Reading a minibinder interface with Stringent starvation protein B

The starting design is an 88-residue minibinder that lays three strands and nearby loops against its target, Stringent starvation protein B. All structures and effects described here come from prediction and may not reflect real binding.

Target sequence: MIDKILNDTNFINLMQKGIYECLQILIKEDIEFSILVNTKFVTLEPHLPKEIDMISNNPYCVFALGGYTFKSIILNHENIEFHAGFGPDDFATFVKVDLGAITQIQVSDNIIFVNFSNYFKKHNDQKHKEKSMNAFLNNPSNKDILKK

Starting binder sequence: MRRSATVEVEARGRRYRVHLEFDVDDDGNVSNPTAIVKRLDAPSPPVTAPVVARSRIDDDGDLIVFFSVKLPGLPGYTPVPVTDDQIN

Computed backbone of the complex, before any changes:
């Protein structure tokens, strides 16, 4: 019942458009933010080494987009891309996130937008099954984006 | 059009000269980046380094290019941002 609307393509597109417009406002107003993302729809170039790859080991991850990373944002209608450092060596990689896979937008630890849809890609349904995962682990203390 | 930039980078106490070459299309998209890196504080030859690039055009129409470069002798990749005034 509720799953019919959450899986509906029109509802997914509505949420994606809402995320785009919200992010567009924040960027134009020079307001730094964080995003909670479904890691299944995150790509990195270059890939992270296994020992610091919190993306592959968690179903959800928070990216704090501030400072240099905020200035590096490239926002498109389908995705957001940014340049971020990870791990103790500040491994610099380009992160691309499908907008529909953003579940929350936060400013100063306040949620300002929630995406309730169950996002999927039509042509490129991932071959990787969502692994059974433990409780969501948010790990911002590792400065996985900008805190260096 | 093929463009270039040479910048000095300090990372983890080491100094490097990074020479970057890259193609830029009419929309400001960057492709085919190459990096030649010379360590400045030790005797070593310049080497080709792995590099990835992304770009954007700012409100003034100026190109900004972001590079991730694997500097020799360091783990991981180092960010090397390049602004329009540094591009040849």
């Amino acid at each position: 019942m509720i799953d019919k609307i959450l899986n509906d393509t029109n509802f997914i597109n509505l949420m994606q458009k809402g995320i785009y417009e919200c992010l567009q406002i924040l960027i134009k107003e020079d307001i730094e933010f964080s995003i909670l993302v479904n890691t299944k729809f995150v790509t990195l170039e270059p890939h992270l080494p296994k020992e610091i790859d919190m993306i592959s080991n968690n179903p959800y991850c928070v990216f704090a987009l501030g400072g240099y990373t905020f200035k590096s944002i490239i926002l498109n209608h389908e995705n957001i891309e940014f340049h971020a450092g990870f791990g103790p060596d500040d491994f610099a990689t380009f992160v691309k996130v499908d907008l529909g896979a953003i579940t929350q937008i936060q400013v100063s630890d306040n949620i300002i937008f929630v995406n309730f849809s169950n996002y999927f890609k039509k042509h490129n349904d991932q071959k990787h099954k969502e692994k059974s995962m433990n409780a969501f682990l948010n790990n911002p203390s590792n400065k996985d984006i900008l805190k260096k | 059009m093929r463009r270039s930039a040479t910048v000095e980078v300090e990372a983890r106490g080491r100094r490097y000269r990074v020479h970057l070459e890259f193609d830029v299309d009419d929309d400001g998209n960057v492709s085919n980046p190459t990096a030649i890196v010379k360590r400045l504080d030790a005797p070593s030859p310049p080497v080709t380094a792995p590099v990835v690039a992304r770009s954007r055009i700012d409100d003034d129409g100026d190109l900004i290019v972001f590079f991730s470069v694997k500097l020799p002798g360091l783990p991981g990749y180092t960010p090397v941002p390049v602004t329009d005034d540094q591009i040849n």

On the binder's fifth strand, Val52 rests on target Glu45 and Phe94, Arg54 forms salt bridges with target Glu45 and Glu81, and Arg56 reaches the target's backbone at Lys71. On the sixth, Phe66 lies against target Tyr68, Ser72 and Phe94, while Ser68 hydrogen-bonds to target His83 and Ala92. The seventh brings Pro79 and Pro81 onto target Tyr68. From the binder's loops, Arg12 and Pro75 meet target Asp89, and Tyr77 pairs its backbone with that of target Ala92.

Each trial makes one or more swaps in the template, the best design so far.

Trial 1. According to the prediction, the D84E variant binds no differently from the template. This binder loop position makes no steady contact with the target as either aspartate or glutamate, and the swap keeps the charge. It is not carried forward.

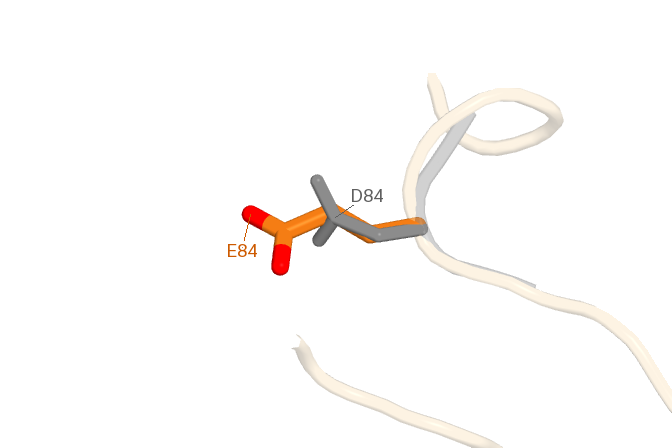
D84E, with no target residue near enough to draw; the close-ups show old side chains in gray, new ones in orange and target residues in blue. These views use one predicted model apiece and draw its polar contacts as dashes; a bond that most other predictions lack is treated as absent in the text.

Trial 2. Given P75M, the variant is expected to roughly equal the template in binding. The loop proline rests against target Asp89, whereas methionine only grazes it. Binder Arg56 gains a hydrogen bond to the backbone of target Ile73, but there is no net benefit, and the template stays.

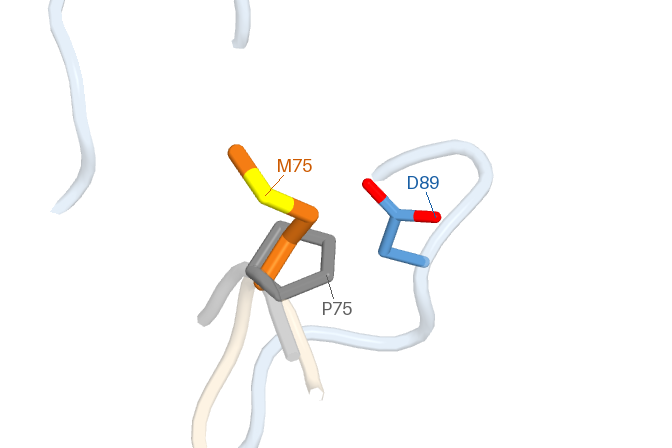
P75M beside target Asp89.

Trial 3. I read F66Y as a predicted loss for binding. Tyrosine keeps this strand position's packing against target Tyr68, Ser72 and Phe94, and adds a hydrogen bond to the backbone of target Lys71. The contacts alone do not explain the loss; perhaps taking the hydroxyl out of water costs more than the bond repays.

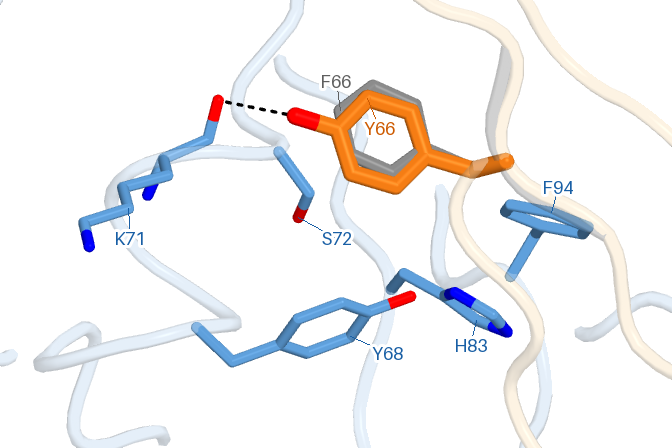
F66Y with target Tyr68, Lys71, Ser72, His83 and Phe94, the old binder laid onto the new pose.

Trial 4. In the R56Q variant, the modelled interaction is weakened. Arginine donates a hydrogen bond to the backbone of target Lys71 and lies along target Ile74. Glutamine gives up both and bonds to the backbone of target Ser72. A long, positive side chain probably suits the carbonyls at this helix end better, and Arg56 stays.

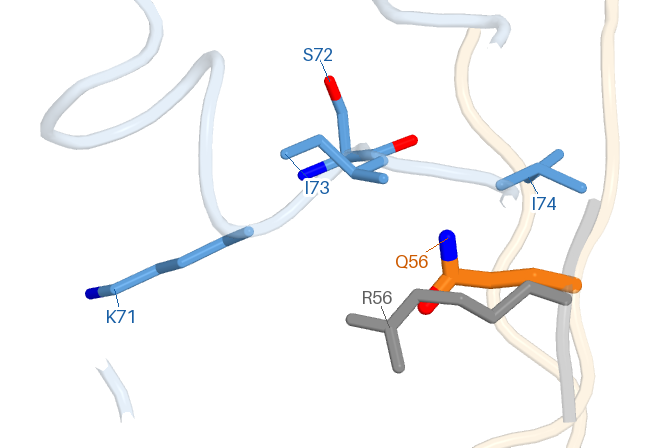
R56Q with target Lys71, Ser72, Ile73 and Ile74.

Trial 5. The T48P/P75K variant is predicted to bind better than the template. Binder loop position 48 has no steady target contact before or after. Lys75 packs against target Asp89 as the proline did, and binder Arg56 gains the bond to target Ile73 that brought no net benefit in trial 2. Lysine may complement the nearby negative charge, although no salt bridge appears, or Pro48 may stiffen its loop. Neither swap can be credited alone, and both enter the template.

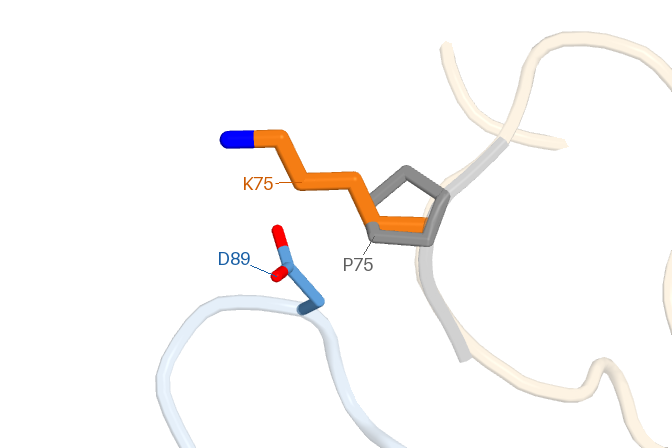
P75K beside target Asp89.

Trial 6. With R12K/S68A, binding is expected to fall far short of the template's. The variant cannot be placed reliably on the target. In the template, binder Arg12 hydrogen-bonds to the backbone of target Pro88 and Asp89, and binder Ser68 to target His83 and the Ala92 backbone. Lysine offers fewer hydrogen-bonding options than arginine, and alanine has no hydroxyl, so either swap could be responsible.

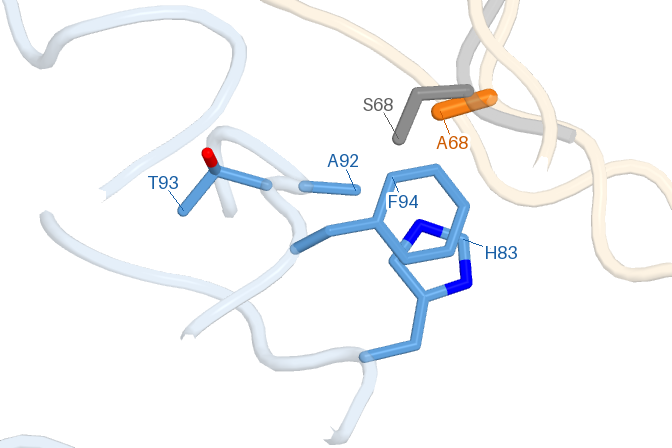
S68A with target His83, Ala92, Thr93 and Phe94, the variant laid onto the earlier pose.

Trial 7. As I see the prediction, S68A/Y77R is a large loss for binding. Again no trustworthy complex emerges. Besides removing the serine hydroxyl, the pair replaces binder Tyr77, whose ring lies on target Pro46, Phe91 and Ala92, with a charged group likely ill suited to that nonpolar patch. S68A is shared with trial 6, which makes it a suspect, but it is not tested alone.

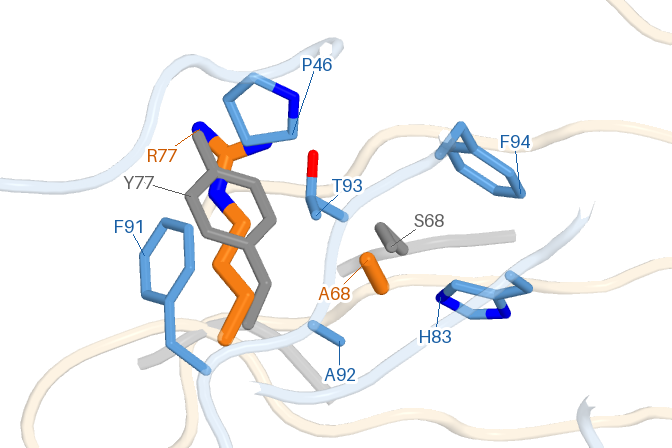
S68A/Y77R with target Pro46, His83, Phe91, Ala92, Thr93 and Phe94.

Trial 8. In the P79R variant, the computed interaction is greatly weakened. Binder Pro79 fits against target Tyr68 and Ala92, and with arginine there the binding arrangement becomes uncertain. The site probably favors a compact, nonpolar ring over a long, charged chain.

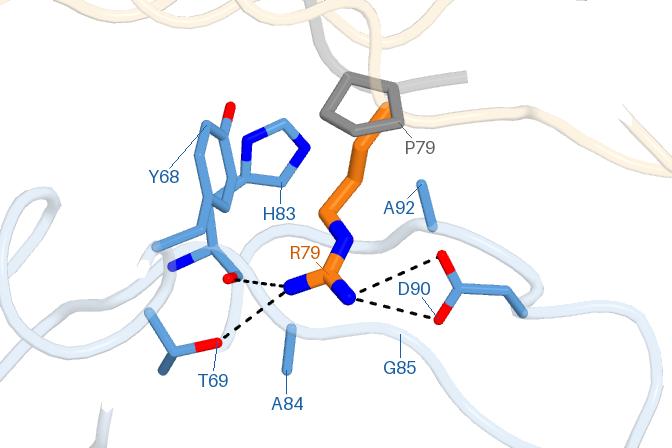
P79R with target Tyr68, Thr69, His83, Ala84, Gly85, Asp90 and Ala92.

Trial 9. According to the prediction, V52P/R56F binds far worse than the template. No dependable pose is found. Binder Val52 had covered target Glu45 and Phe94, and proline, lacking a backbone NH, may distort its strand. Phenylalanine cannot supply the hydrogen bonds that binder Arg56 made to the backbone of target Lys71 and Ile73. The two effects cannot be separated.

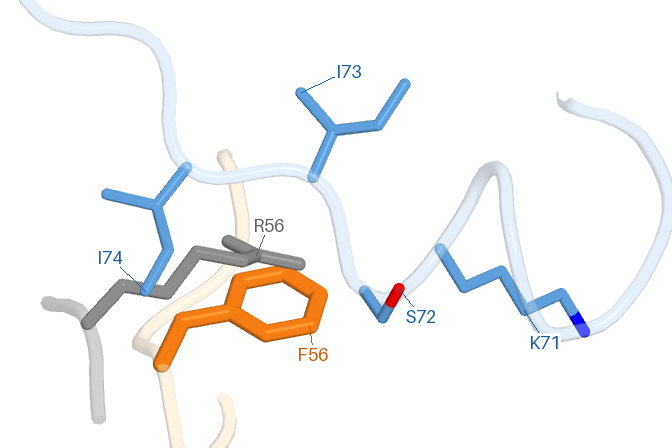
R56F with target Lys71, Ser72, Ile73 and Ile74.

Trial 10. Given R54H, the variant is expected to trail the template by a wide margin. Binder Arg54 bridges target Glu45 and Glu81 while packing on target Phe94. Histidine is shorter and mostly neutral, so it probably cannot serve both acids, and the variant has no convincing placement.

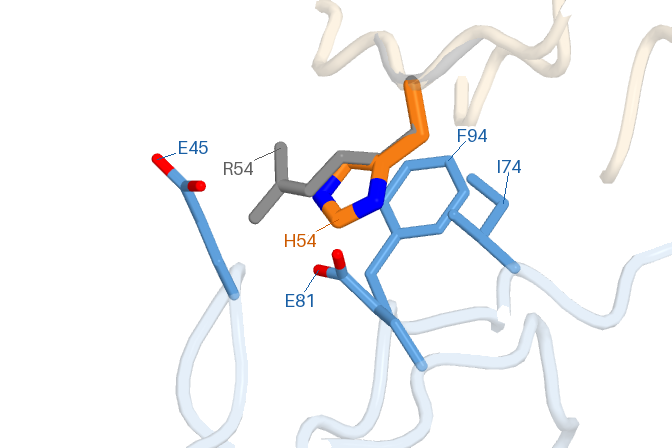
R54H with target Glu45, Ile74, Glu81 and Phe94, the variant laid onto the earlier pose.

Trial 11. I take P81M to be a predicted gain for binding. Both residues pack against target Tyr68 from the binder's seventh strand, and binder Arg56 actually loses its bond to target Ile73. The contacts give no clear reason, though flexible methionine may fit the aromatic ring more closely or suit a strand better. Met81 joins the template.

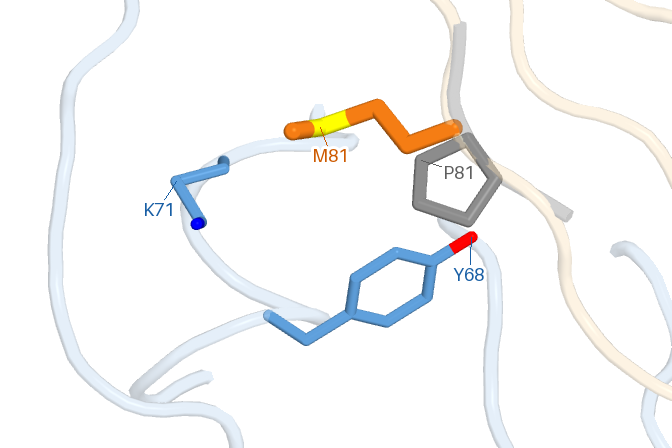
P81M with target Tyr68 and Lys71, the old binder laid onto the new pose.

Trial 12. In the R54M variant, the predicted interaction is much weaker. Methionine packs against target Ser72, Ile74, Phe82 and Phe94, but the salt bridges to target Glu45 and Glu81 are gone. Together with trial 10, this suggests that the position needs positive charge and that nonpolar packing is no substitute.

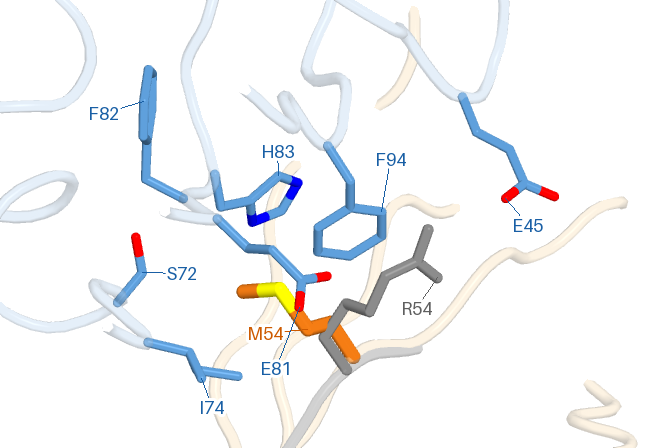
R54M with target Glu45, Ser72, Ile74, Glu81, Phe82, His83 and Phe94.

Trial 13. The F67L variant is predicted to bind about as well as the template. Either side chain on this binder strand only brushes target His83 and Phe94, so the position seems peripheral. Binder Met81 picks up contact with target Lys71 without evident benefit, and Phe67 stays.

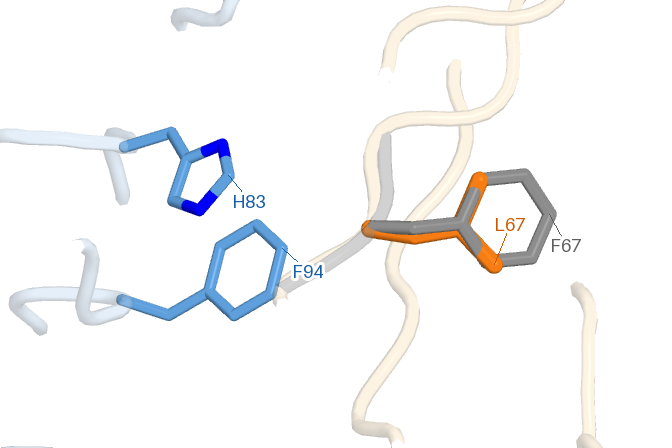
F67L with target His83 and Phe94.

Trial 14. With A53K, the variant is expected to fall well below the template in binding. Alanine makes only glancing contact with target Phe94, and lysine has no steady target contact. Next door, binder Arg54 loses its packing against target Glu81. The damage may be indirect, with the larger, charged residue disturbing the strand that presents Arg54.

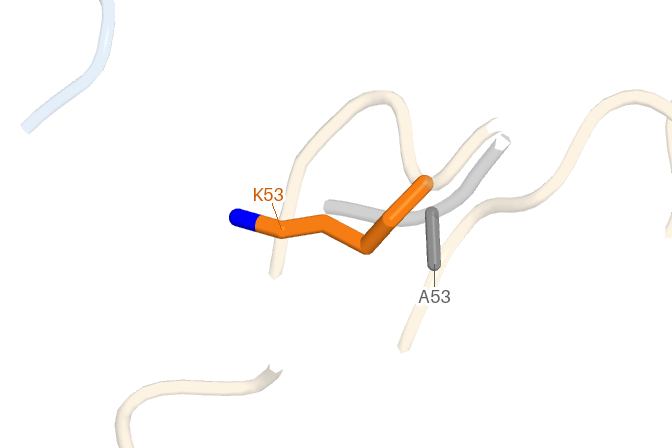
A53K, the old binder laid onto the new pose, with no target residue near enough to draw.

Trial 15. On my reading of the prediction, G76A is a gain for binding. Glycine in this binder loop hardly reaches target Phe91, whereas alanine packs against it. The methyl group plausibly adds nonpolar contact, and may also restrain the loop just before binder Tyr77. Ala76 enters the template.

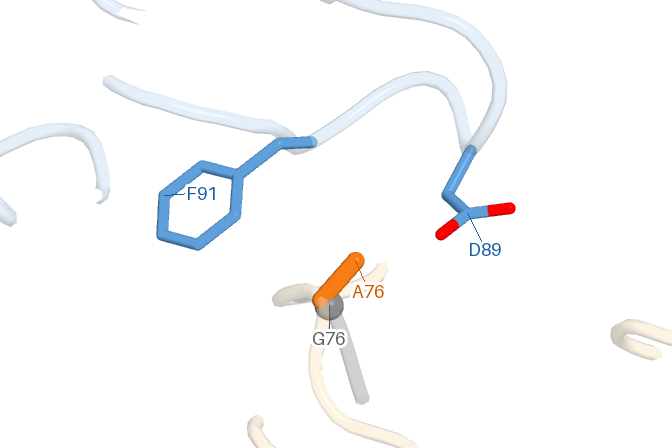
G76A with target Asp89 and Phe91.

Trial 16. In the R54W/M81H variant, the modelled interaction is sharply weakened. The complex has no reliable geometry. Tryptophan cannot form binder Arg54's salt bridges, and histidine puts a more polar ring where binder Met81 met target Tyr68. The earlier swaps at position 54 suggest that losing arginine would suffice, so this says little about histidine at 81.

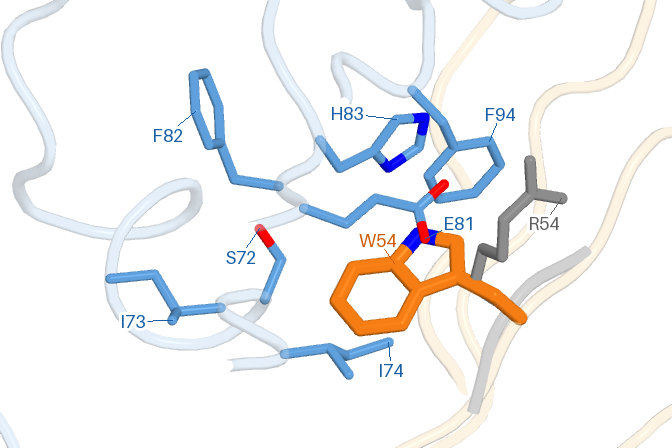
R54W with target Ser72, Ile73, Ile74, Glu81, Phe82, His83 and Phe94, the variant laid onto the earlier pose.

Trial 17. According to the prediction, R56D binds far worse than the template. Aspartate touches target Ile74 but loses the hydrogen bond to the backbone of target Lys71. Short and negative, it cannot donate to a carbonyl, which may explain why it fares so poorly where neutral glutamine gave a more moderate loss.

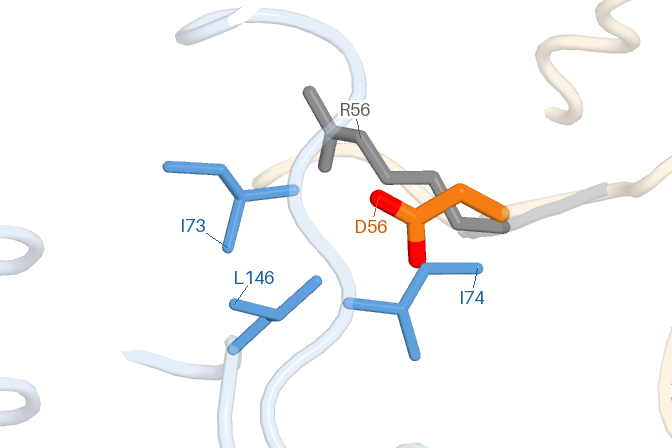
R56D with target Ile73, Ile74 and Leu146, the old binder laid onto the new pose.

Trial 18. Given F67M/S68R, binding is expected to fall far short of the template's. No credible pose results. Binder position 67 only skims the target and tolerated leucine, so suspicion falls on arginine crowding the spot where binder Ser68 bonds to target His83 and Ala92. The pair does not prove this.

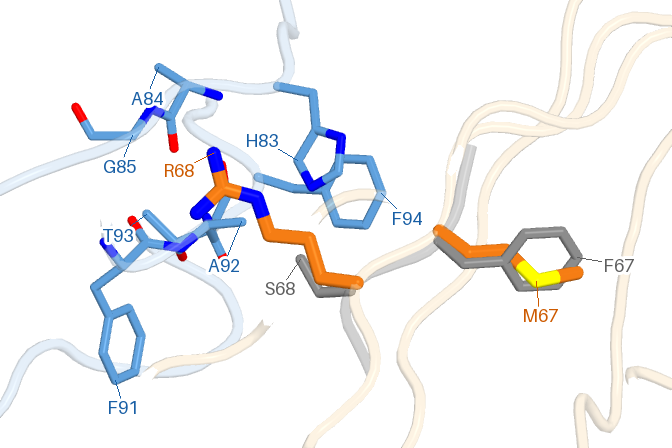
F67M/S68R with target His83, Ala84, Gly85, Phe91, Ala92, Thr93 and Phe94, the variant laid onto the earlier pose.

The best design overall comes from trial 15 and carries T48P/P75K/G76A/P81M. It is predicted to bind far better than the starting design, with a confidently modelled interface.

Final binder sequence: MRRSATVEVEARGRRYRVHLEFDVDDDGNVSNPTAIVKRLDAPSPPVPAPVVARSRIDDDGDLIVFFSVKLPGLKAYTPVMVTDDQIN

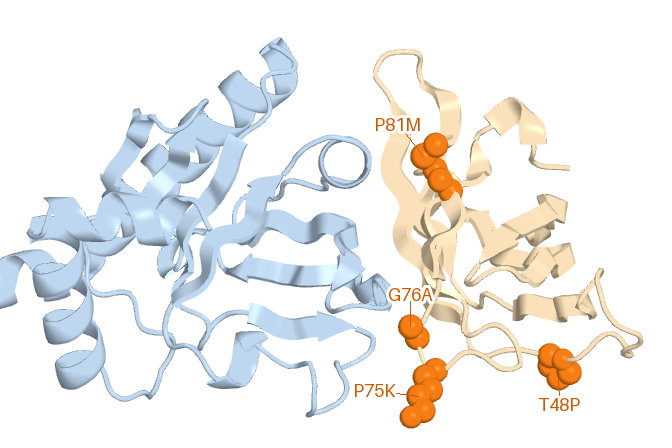
The whole final complex, with the target in pale blue, the binder in pale orange and side chains that differ from the start as orange spheres.

For this target, the predictions favor long, positive side chains at two binder positions: Arg54 between target Glu45 and Glu81, and Arg56 at the backbone of target Lys71. They favor nonpolar packing from binder Phe66, Pro79 and Met81 around target Tyr68, and a methyl group from binder Ala76 against target Phe91. Pro48 and Lys75 are favored as a pair.

The best design also keeps a small hydroxyl at binder Ser68 for target His83 and Ala92, an aromatic Tyr77 on target Pro46 and Phe91, Val52 on target Phe94, and Arg12 paired with target Asp89. These were changed only in pairs, so their individual importance is less certain.

The predictions argue against removing the positive charge at binder position 54 or 56, adding a hydroxyl at 66, or placing a long, charged residue at 53 or 79. Conservative swaps at 67 and 84 make little computed difference.